# Side-chain replacements in a nanobody against an anti-anti-sigma factor

Target, an anti-anti-sigma factor from Novispirillum itersonii: MDYTVTSSGDTRTASLKGRLTFQEQRLFRTLIEDMFSEAAARYVIDLKQVEYIDSSGLGMLLIARKRAQQAKAVIALTNVPANARETFTTARFEDLFEISG

Starting nanobody: QVQLVESGGGLVQAGDSLRVSCAGSGFTDDINGFGWFRQAPGKEREFVASILLDILTHYADSVRGRFTISRDNAESMMYLQMNSLKPEDTAVYYCAAGDGFDPEYMRDSPNLYWGQGTQVTVSS

In silico complex, binder last:
């Protein structure tokens, strides 16, 4: 997994690439620190270049949501990959995140 | 300091139900995953069930459909409801807490905290 974090206005966006799986735990902890190192009204995780998400990846997204709630900020997901759509629906992620894209 | 205390174990008959409980305290902000493991005599400790943020649950194949993990965050309690118990469910049941991101891989989390265990014995 690789990532970039950018800011534009009140929004801070993490663009992820590759796989979001159990082996990426350490890198994801670093991502969270980077994302939330600056205050924002809105945090976005862009999944456009993510090719695969497993159950660990879902857990990582939920941890990011917890951090956004603590910061009283909006959390959003964009470009959810096809292989995760059924699982996201089953877990009712649309009730937990803004989903677009 | 993180403390986990299990209770509710006992002797039951095959087919019975039993609920074990885990009282937790001293959790740091990064503790989001909770689980149950068990160890039968002469065997390695094995994963039973886990829950992350009261949202994602995972179960070992041997218990799925019979066991239910739940958590009461307001009371800092975790439960394992065990239905349709079999003699092979006999074990010491351990509560665990950790900072991992995936309930399925909880046993591989680098920072697991453990309770002392509670004995469950299922007679035939």
């Amino acid at each position: 997994m690789d990532y970039t974090v950018t800011s534009s206005g009140d929004t801070r966006t993490a663009s992820l690439k590759g796989r979001l799986t159990f082996q990426e735990q350490r890198l994801f902890r670093t991502l969270i620190e980077d994302m939330f190192s600056e205050a924002a009204a809105r945090y976005v995780i862009d999944l456009k270049q993510v090719e695969y998400i497993d159950s660990s990846g879902l857990g990582m997204l939920l941890i990011a949501r917890k951090r956004a709630q603590q910061a009283k900020a909006v959390i959003a997901l964009t470009n959810v990959p096809a292989n995760a759509r059924e699982t996201f629906t089953t877990a009712r992620f649309e009730d937990l995140f803004e989903i677009s894209g | 300091q993180v403390q986990l205390v299990e209770s509710g174990g006992g002797l039951v008959q095959a087919g019975d139900s039993l609920r074990v409980s885990c009282a937790g305290s001293g959790f740091t902000d990064d503790i989001n995953g909770f689980g149950w493991f068990r160890q039968a005599p002469g065997k390695e400790r094995e994963f039973v069930a886990s829950i992350l943020l009261d949202i994602l649950t995972h179960y070992a194949d041997s218990v799925r459909g019979r066991f239910t993990i739940s958590r009461d965050n307001a009371e800092s309690m975790m439960y394992l409801q065990m239905n349709s118990l079999k003699p092979e469910d006999t074990a010491v049941y351990y509560c665990a807490a950790g900072d991992g991101f995936d309930p399925e891989y909880m046993r591989d989390s680098p920072n697991l905290y453990w309770g002392q265990g509670t004995q469950v014995t299922v007679s035939s």

Numbering is sequential along each chain, rather than by an antibody scheme. The site was mostly helical. It combined a nonpolar patch (Phe28, Leu58, Gly59, Met60, Leu62, Ile63, Leu96) with polar residues (Gln25, Ser55, Ser56, Gln70), basic residues (Arg26, Arg29, Arg65, Lys66, Arg67) and Phe22 in a loop.

All structures and outcomes here came from comparing computed models, and none was measured. Each variant was made from the best design so far, called the incumbent. Replacements always refer to the binder.

## 1. I55G, F101A, D102H

The I55G, F101A, D102H variant was predicted to be a far worse binder than the incumbent, the starting nanobody. Binder Ile55 had packed against target Leu62 and Leu96, while Phe101 lay against target Gln25, Phe28, Arg29, Met60 and Ile63. Binder Asp102 had hydrogen-bonded to target Ser55 and Ser56. Glycine and alanine offer little nonpolar surface, but no reliable pose emerged to show which change mattered.

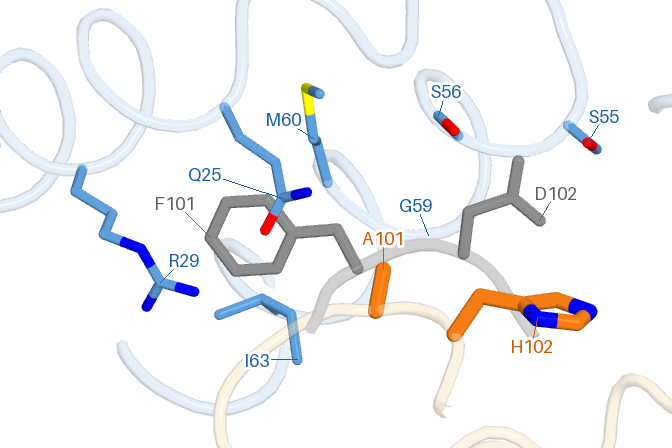
F101A and D102H are overlaid on the earlier pose near target Gln25, Ser55, Ser56 and Met60, with old side chains gray, new ones orange and target residues blue. Only one of the repeated predictions is pictured each time, with dashes for its possible hydrogen bonds; a bond that most other predictions lack is treated as absent in the text.

## 2. L52I, L56Y, F101I, E104D

After L52I, L56Y, F101I and E104D, predicted affinity fell sharply. Binder Leu52 had rested on target Gly59, and binder Leu56 on target Leu58 and Leu62. The replacements altered branching or bulk there and removed the ring at 101. Shape may have mattered beyond hydrophobicity, though the variant could not be placed with confidence.

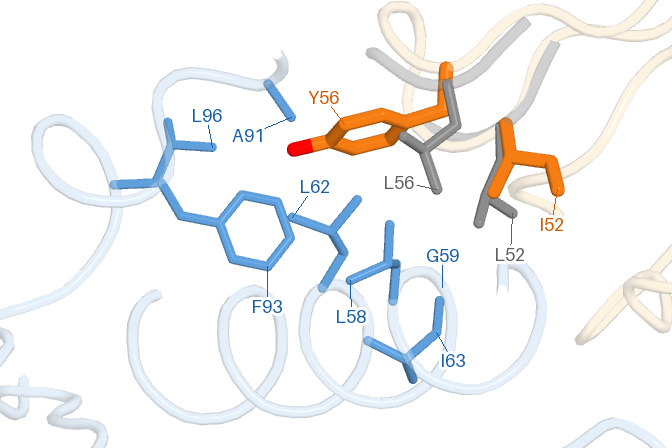
L56Y and L52I are overlaid on the earlier pose beside target Leu58, Gly59 and Leu62.

## 3. L53R, L56F, F101D

With L53R, L56F and F101D, the binder was modelled as much looser than the incumbent. Binder Leu53 had packed against target Leu62 and Ile63. Charges at 53 and 101 would face largely nonpolar surface, where shedding water is costly. That was a plausible cause, but the pose was uncertain and position 56 had also grown.

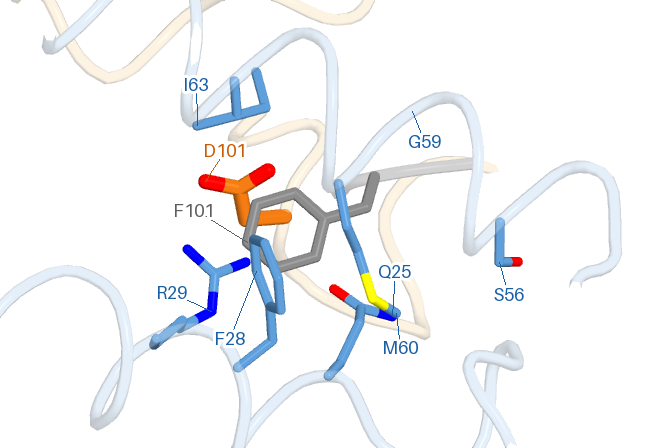
F101D is overlaid on the earlier pose among target Phe28, Arg29, Met60 and Ile63.

## 4. N32Y, F101Y, D108L, N111I

Following N32Y, F101Y, D108L and N111I, the nanobody was expected to bind far less tightly. Binder Asn32 had packed against target Ile63 and Lys66 and hydrogen-bonded to the lysine, whereas binder Asp108 and Asn111 had no stable contacts. Losing the small amide, or adding a hydroxyl at 101, might have hurt. No dependable pose distinguished these possibilities.

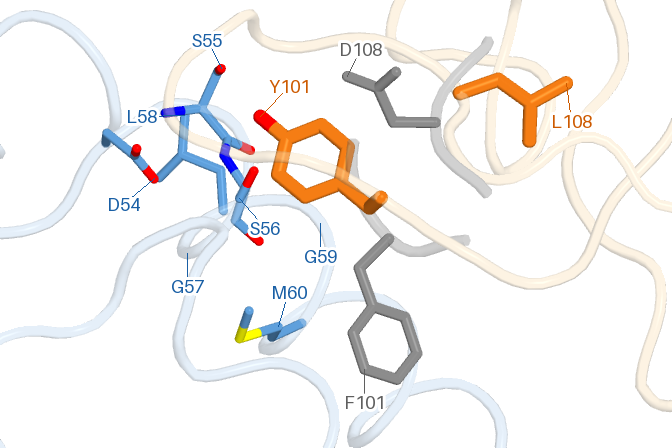
F101Y and D108L are overlaid on the earlier pose, with target Asp54 through Met60.

## 5. E104R

The E104R variant was predicted to be a much poorer binder than the incumbent. Binder Glu104 had only grazed target Ser55, yet this lone replacement left the complex without a trustworthy pose. Arginine reversed the charge and added length, but so faint a contact did not explain the result.

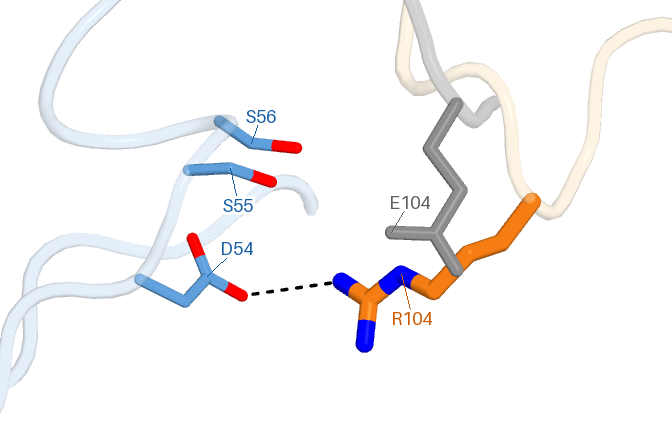
E104R is shown near target Asp54, Ser55 and Ser56.

## 6. N32L, D99Y, Y105R

After N32L, D99Y and Y105R, computed affinity was greatly reduced. Binder Asp99 had made a salt bridge and a backbone hydrogen bond with target Arg29, and binder Tyr105 had packed against target Phe22. Tyrosine cannot form that salt bridge, nor can leucine supply the side-chain hydrogen bonding of asparagine. With the pose unresolved, the costs could not be separated.

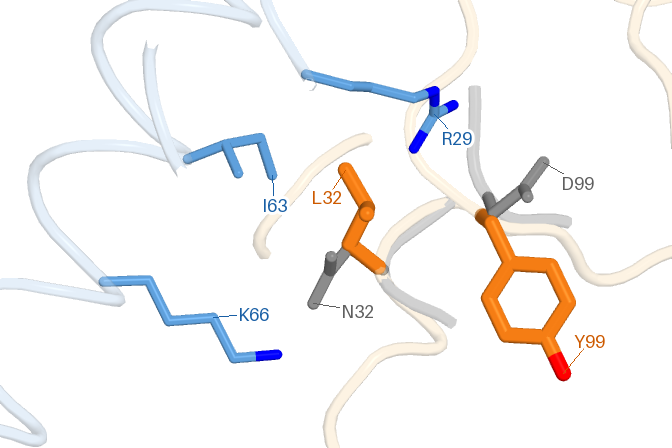
D99Y and N32L are overlaid on the earlier pose near target Arg29, Ile63 and Lys66.

## 7. H58K, E104R, Y105R

With H58K, E104R and Y105R, the model indicated far looser binding. Binder His58, like Glu104, had merely brushed target Ser55, and Y105R removed the ring beside target Phe22. No convincing pose emerged. Since E104R alone had done similar damage, this said little about the other replacements.

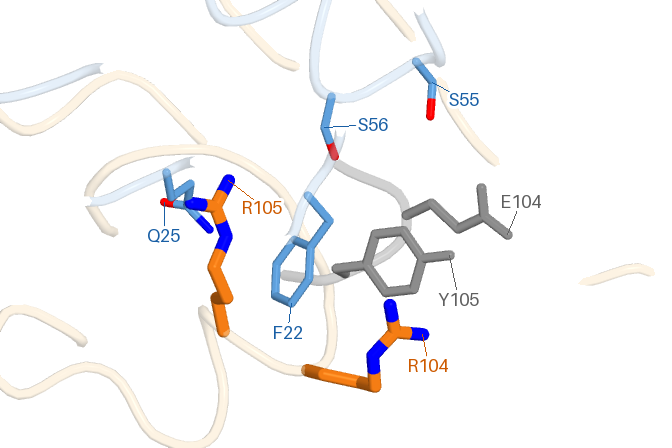
Y105R and E104R are overlaid on the earlier pose near target Phe22 and Ser55.

## 8. D99Q, D102N, E104R

Following D99Q, D102N and E104R, the nanobody was expected to hold the target much less tightly. Neutral amides replaced the carboxylates facing target Arg29, Ser55 and Ser56. Amides can hydrogen-bond but cannot form salt bridges. The pose was again unreliable, and E104R confounded the comparison.

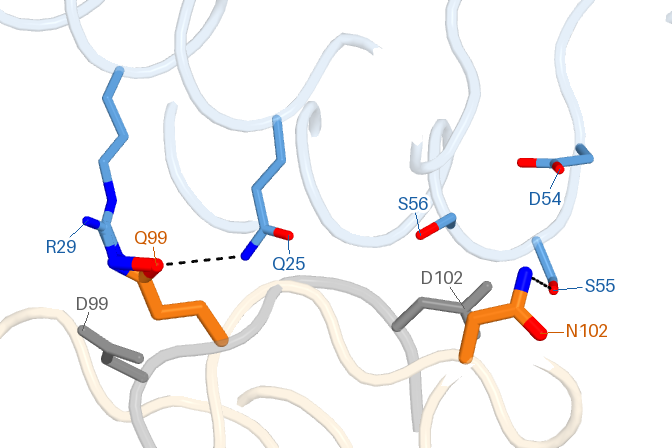
D102N and D99Q are shown with target Arg29, Ser55 and Ser56.

## 9. D29E, L53F, F101K

The D29E, L53F, F101K variant was predicted to be a far weaker binder than the incumbent. Binder Asp29 had bonded to target Lys66 through its backbone, which glutamate could also do. Lysine at 101, however, would bring positive charge to nonpolar surface beside target Arg29. This, or the added bulk at 53, may explain why no clear pose appeared.

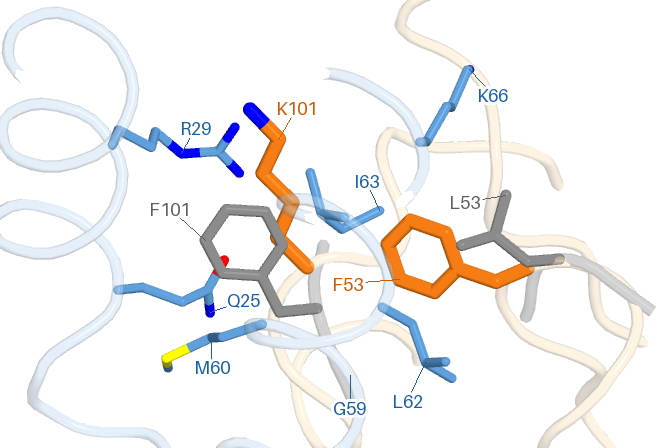
F101K and L53F are overlaid on the earlier pose near target Arg29, Met60, Leu62 and Ile63.

## 10. D29S, L53Y, D99E, D108N

After D29S, L53Y, D99E and D108N, predicted affinity dropped steeply. Glutamate at 99 kept the charge facing target Arg29 but lengthened its reach. Tyrosine at 53 may have been too bulky for target Leu62 and Ile63. The placement was too uncertain to confirm either effect.

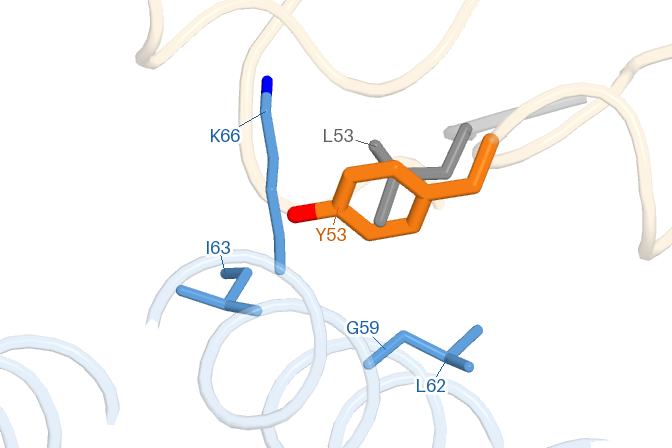
L53Y is shown beside target Leu62, Ile63 and Lys66.

## 11. L52R, F101P, Y105A

With L52R, F101P and Y105A, the binder was modelled as far looser than the incumbent. A long, charged side chain replaced the leucine over target Gly59, and the aromatic rings at binder positions 101 and 105 disappeared. No credible pose resulted, so no single replacement could be blamed.

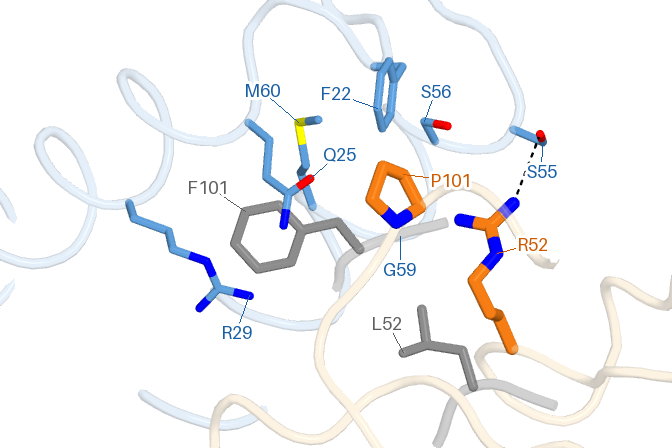
F101P and L52R are overlaid on the earlier pose near target Gln25, Gly59 and Met60.

## 12. G33L, F101P, P110E

Following G33L, F101P and P110E, the nanobody was expected to bind more tightly, and it became the incumbent with all three replacements. Binder Pro101 retained packing on target Gln25, Met60 and Ile63 and added Gly59, but lost Phe28 and Arg29. Binder Tyr105 gained contact with target Gln25.

Neither binder Leu33 nor Glu110 touched the target consistently, so the contacts did not readily explain the gain. Altered loop conformations were one possibility. F101P had also appeared in variant 11, showing how much its context mattered.

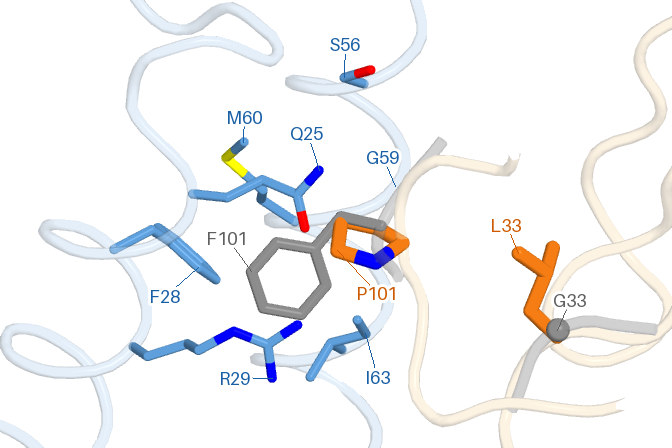
F101P and G33L are shown with target Gln25, Gly59, Met60 and Ile63.

## 13. D30N, I55R, P101F, E104K

The D30N, I55R, P101F, E104K variant was predicted to be a better binder than the incumbent, and all four replacements were carried forward. The restored Phe101 reached target Phe28 and Arg29 again. Binder Asp99 regained its backbone hydrogen bond to target Arg29, and Asp102 its bond to target Ser55, while Tyr105 left target Gln25.

Binder Arg55 packed against target Leu62 and Leu96 but sat near the like charge of target Arg65. Binder Asn30 made no lasting contact, and Lys104 only skimmed target Ser55, so positive charge at 104 was tolerable here. The returning ring plausibly helped, although its effect was not isolated.

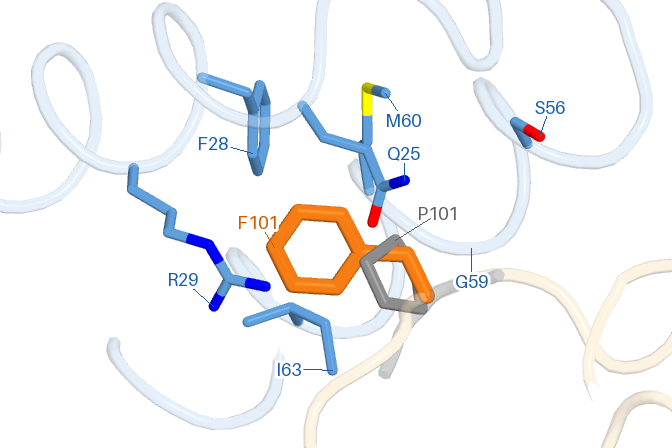
P101F is shown among target Gln25, Phe28, Arg29, Met60 and Ile63.

## 14. D102H

After D102H, computed affinity was greatly reduced. Binder Asp102 had hydrogen-bonded to target Ser55 and Ser56, including the Ser56 backbone. Histidine still packed against both serines but bonded only to Ser55, and binder Arg55 lost contact with target Leu62. A compact carboxylate can accept hydrogen bonds from several directions, which the larger ring apparently could not reproduce.

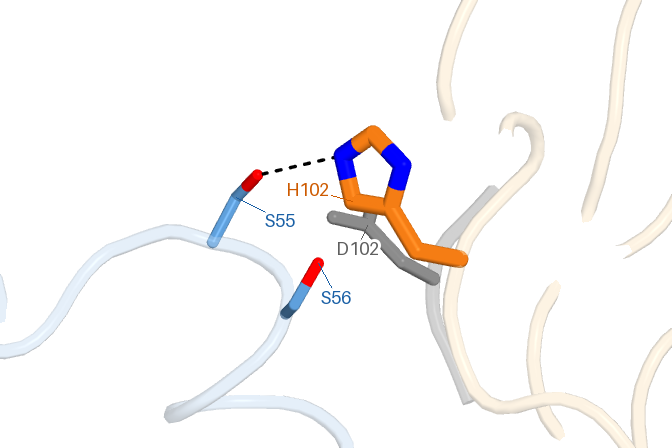
D102H is shown beside target Ser55 and Ser56.

## 15. L52Y

With L52Y, the model indicated much looser binding than the incumbent's. Binder Leu52 had packed against target Gly59 and Leu62. Tyrosine kept both, added target Ile63 and hydrogen-bonded to the Gly59 backbone.

Its neighbors paid for this. Binder Asn32 and Leu53 lost target Ile63, and binder Phe101 gained target Gly59 but lost Phe28. The larger ring probably displaced well-fitted side chains, at a cost its own contacts could not repay.

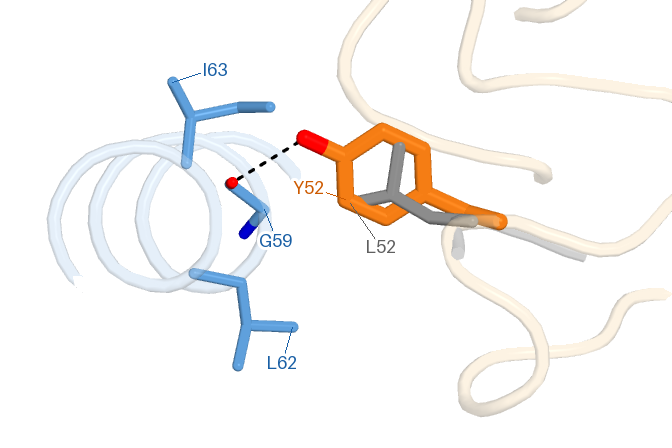
L52Y is shown against target Gly59, Leu62 and Ile63.

## 16. L56P, D99P, D102P

Following L56P, D99P and D102P, the nanobody was expected to bind far less tightly, and its pose could not be established. The replacements removed the leucine against target Leu58 and Leu62 and the carboxylate at the target serines. Proline also restricts the backbone, so it may have distorted CDR2, CDR3 or both.

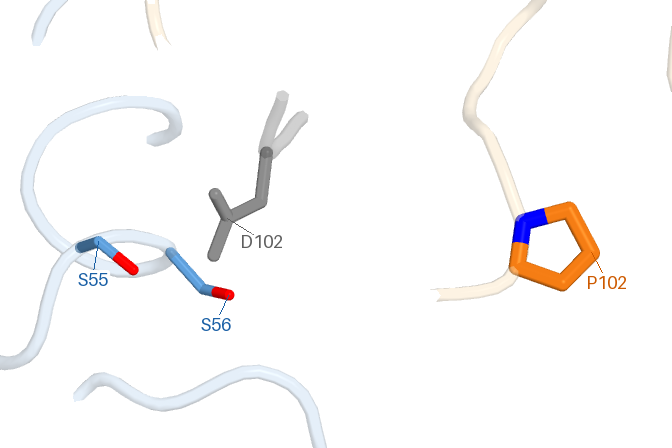
D102P is overlaid on the earlier pose beside target Ser55 and Ser56.

## 17. R55I

The R55I variant was predicted to be a better binder than the incumbent, which it replaced. Binder Ile55 kept the packing on target Leu62, lost Leu96 and removed the positive charge near target Arg65. Elsewhere, binder Glu110 formed a salt bridge with target Arg26. Relief of repulsion was a likely contributor, and it suggested that variant 13 had advanced despite its arginine.

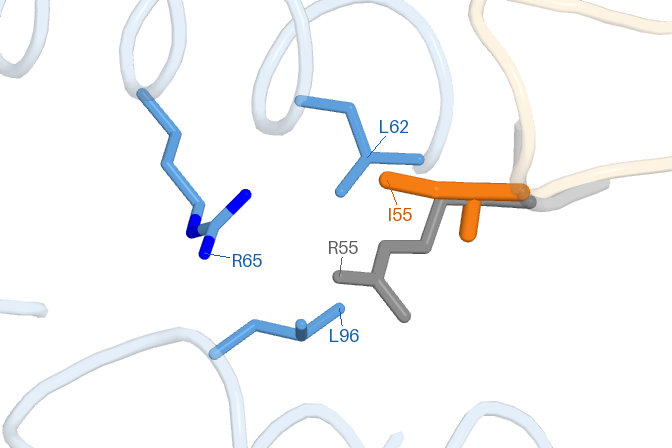
R55I is shown near target Leu62, Arg65 and Leu96.

## The overall best design

Variant 17 was the best design: QVQLVESGGGLVQAGDSLRVSCAGSGFTDNINLFGWFRQAPGKEREFVASILLDILTHYADSVRGRFTISRDNAESMMYLQMNSLKPEDTAVYYCAAGDGFDPKYMRDSENLYWGQGTQVTVSS

It differed from the start by D30N, G33L, E104K and P110E, with positions 55 and 101 restored. It was predicted to bind far better than the starting nanobody, with a confidently modelled interface. Of the new residues, only Glu110 made a firm target contact, so some of the gain may have been indirect.

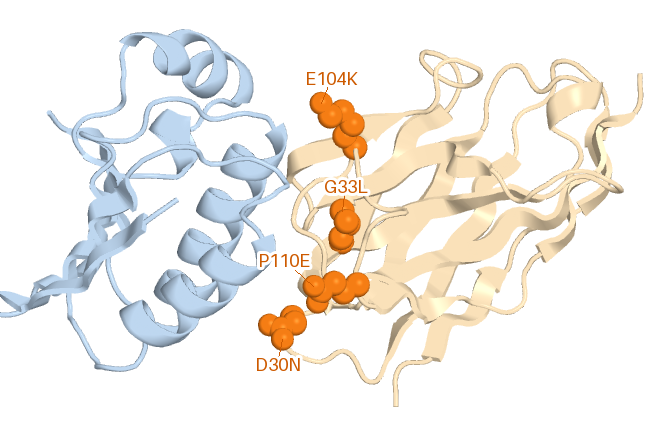
The final complex is shown with the target pale blue, the binder pale orange and the side chains that differ from the start as orange spheres.

## What the predictions favor

The predictions favored aliphatic side chains in CDR2, with binder Leu52, Leu53, Ile55 and Leu56 gathered around target Leu62. In CDR3, they favored Phe101 across target Gln25, Phe28, Arg29, Gly59, Met60 and Ile63, although proline served in one context. They also favored the small carboxylate of binder Asp102 at target Ser55 and Ser56.

Around this core, the best model paired binder Asp29 with target Lys66 and Gln70, binder Asn32 with target Lys66, and binder Glu110 with target Arg26. Acidic or polar groups thus seemed to suit the basic rim. The backbone of binder Asp99 bonded to target Arg29, while binder Tyr105 and Asp108 packed against target Phe22.

Single replacements argued against tyrosine at binder position 52, histidine at 102, arginine at 55 and, in the starting background, arginine at 104. Charges at 53 or 101 and aromatic rings at 53 or 56 also appeared unfavorable, but were tested only in combination.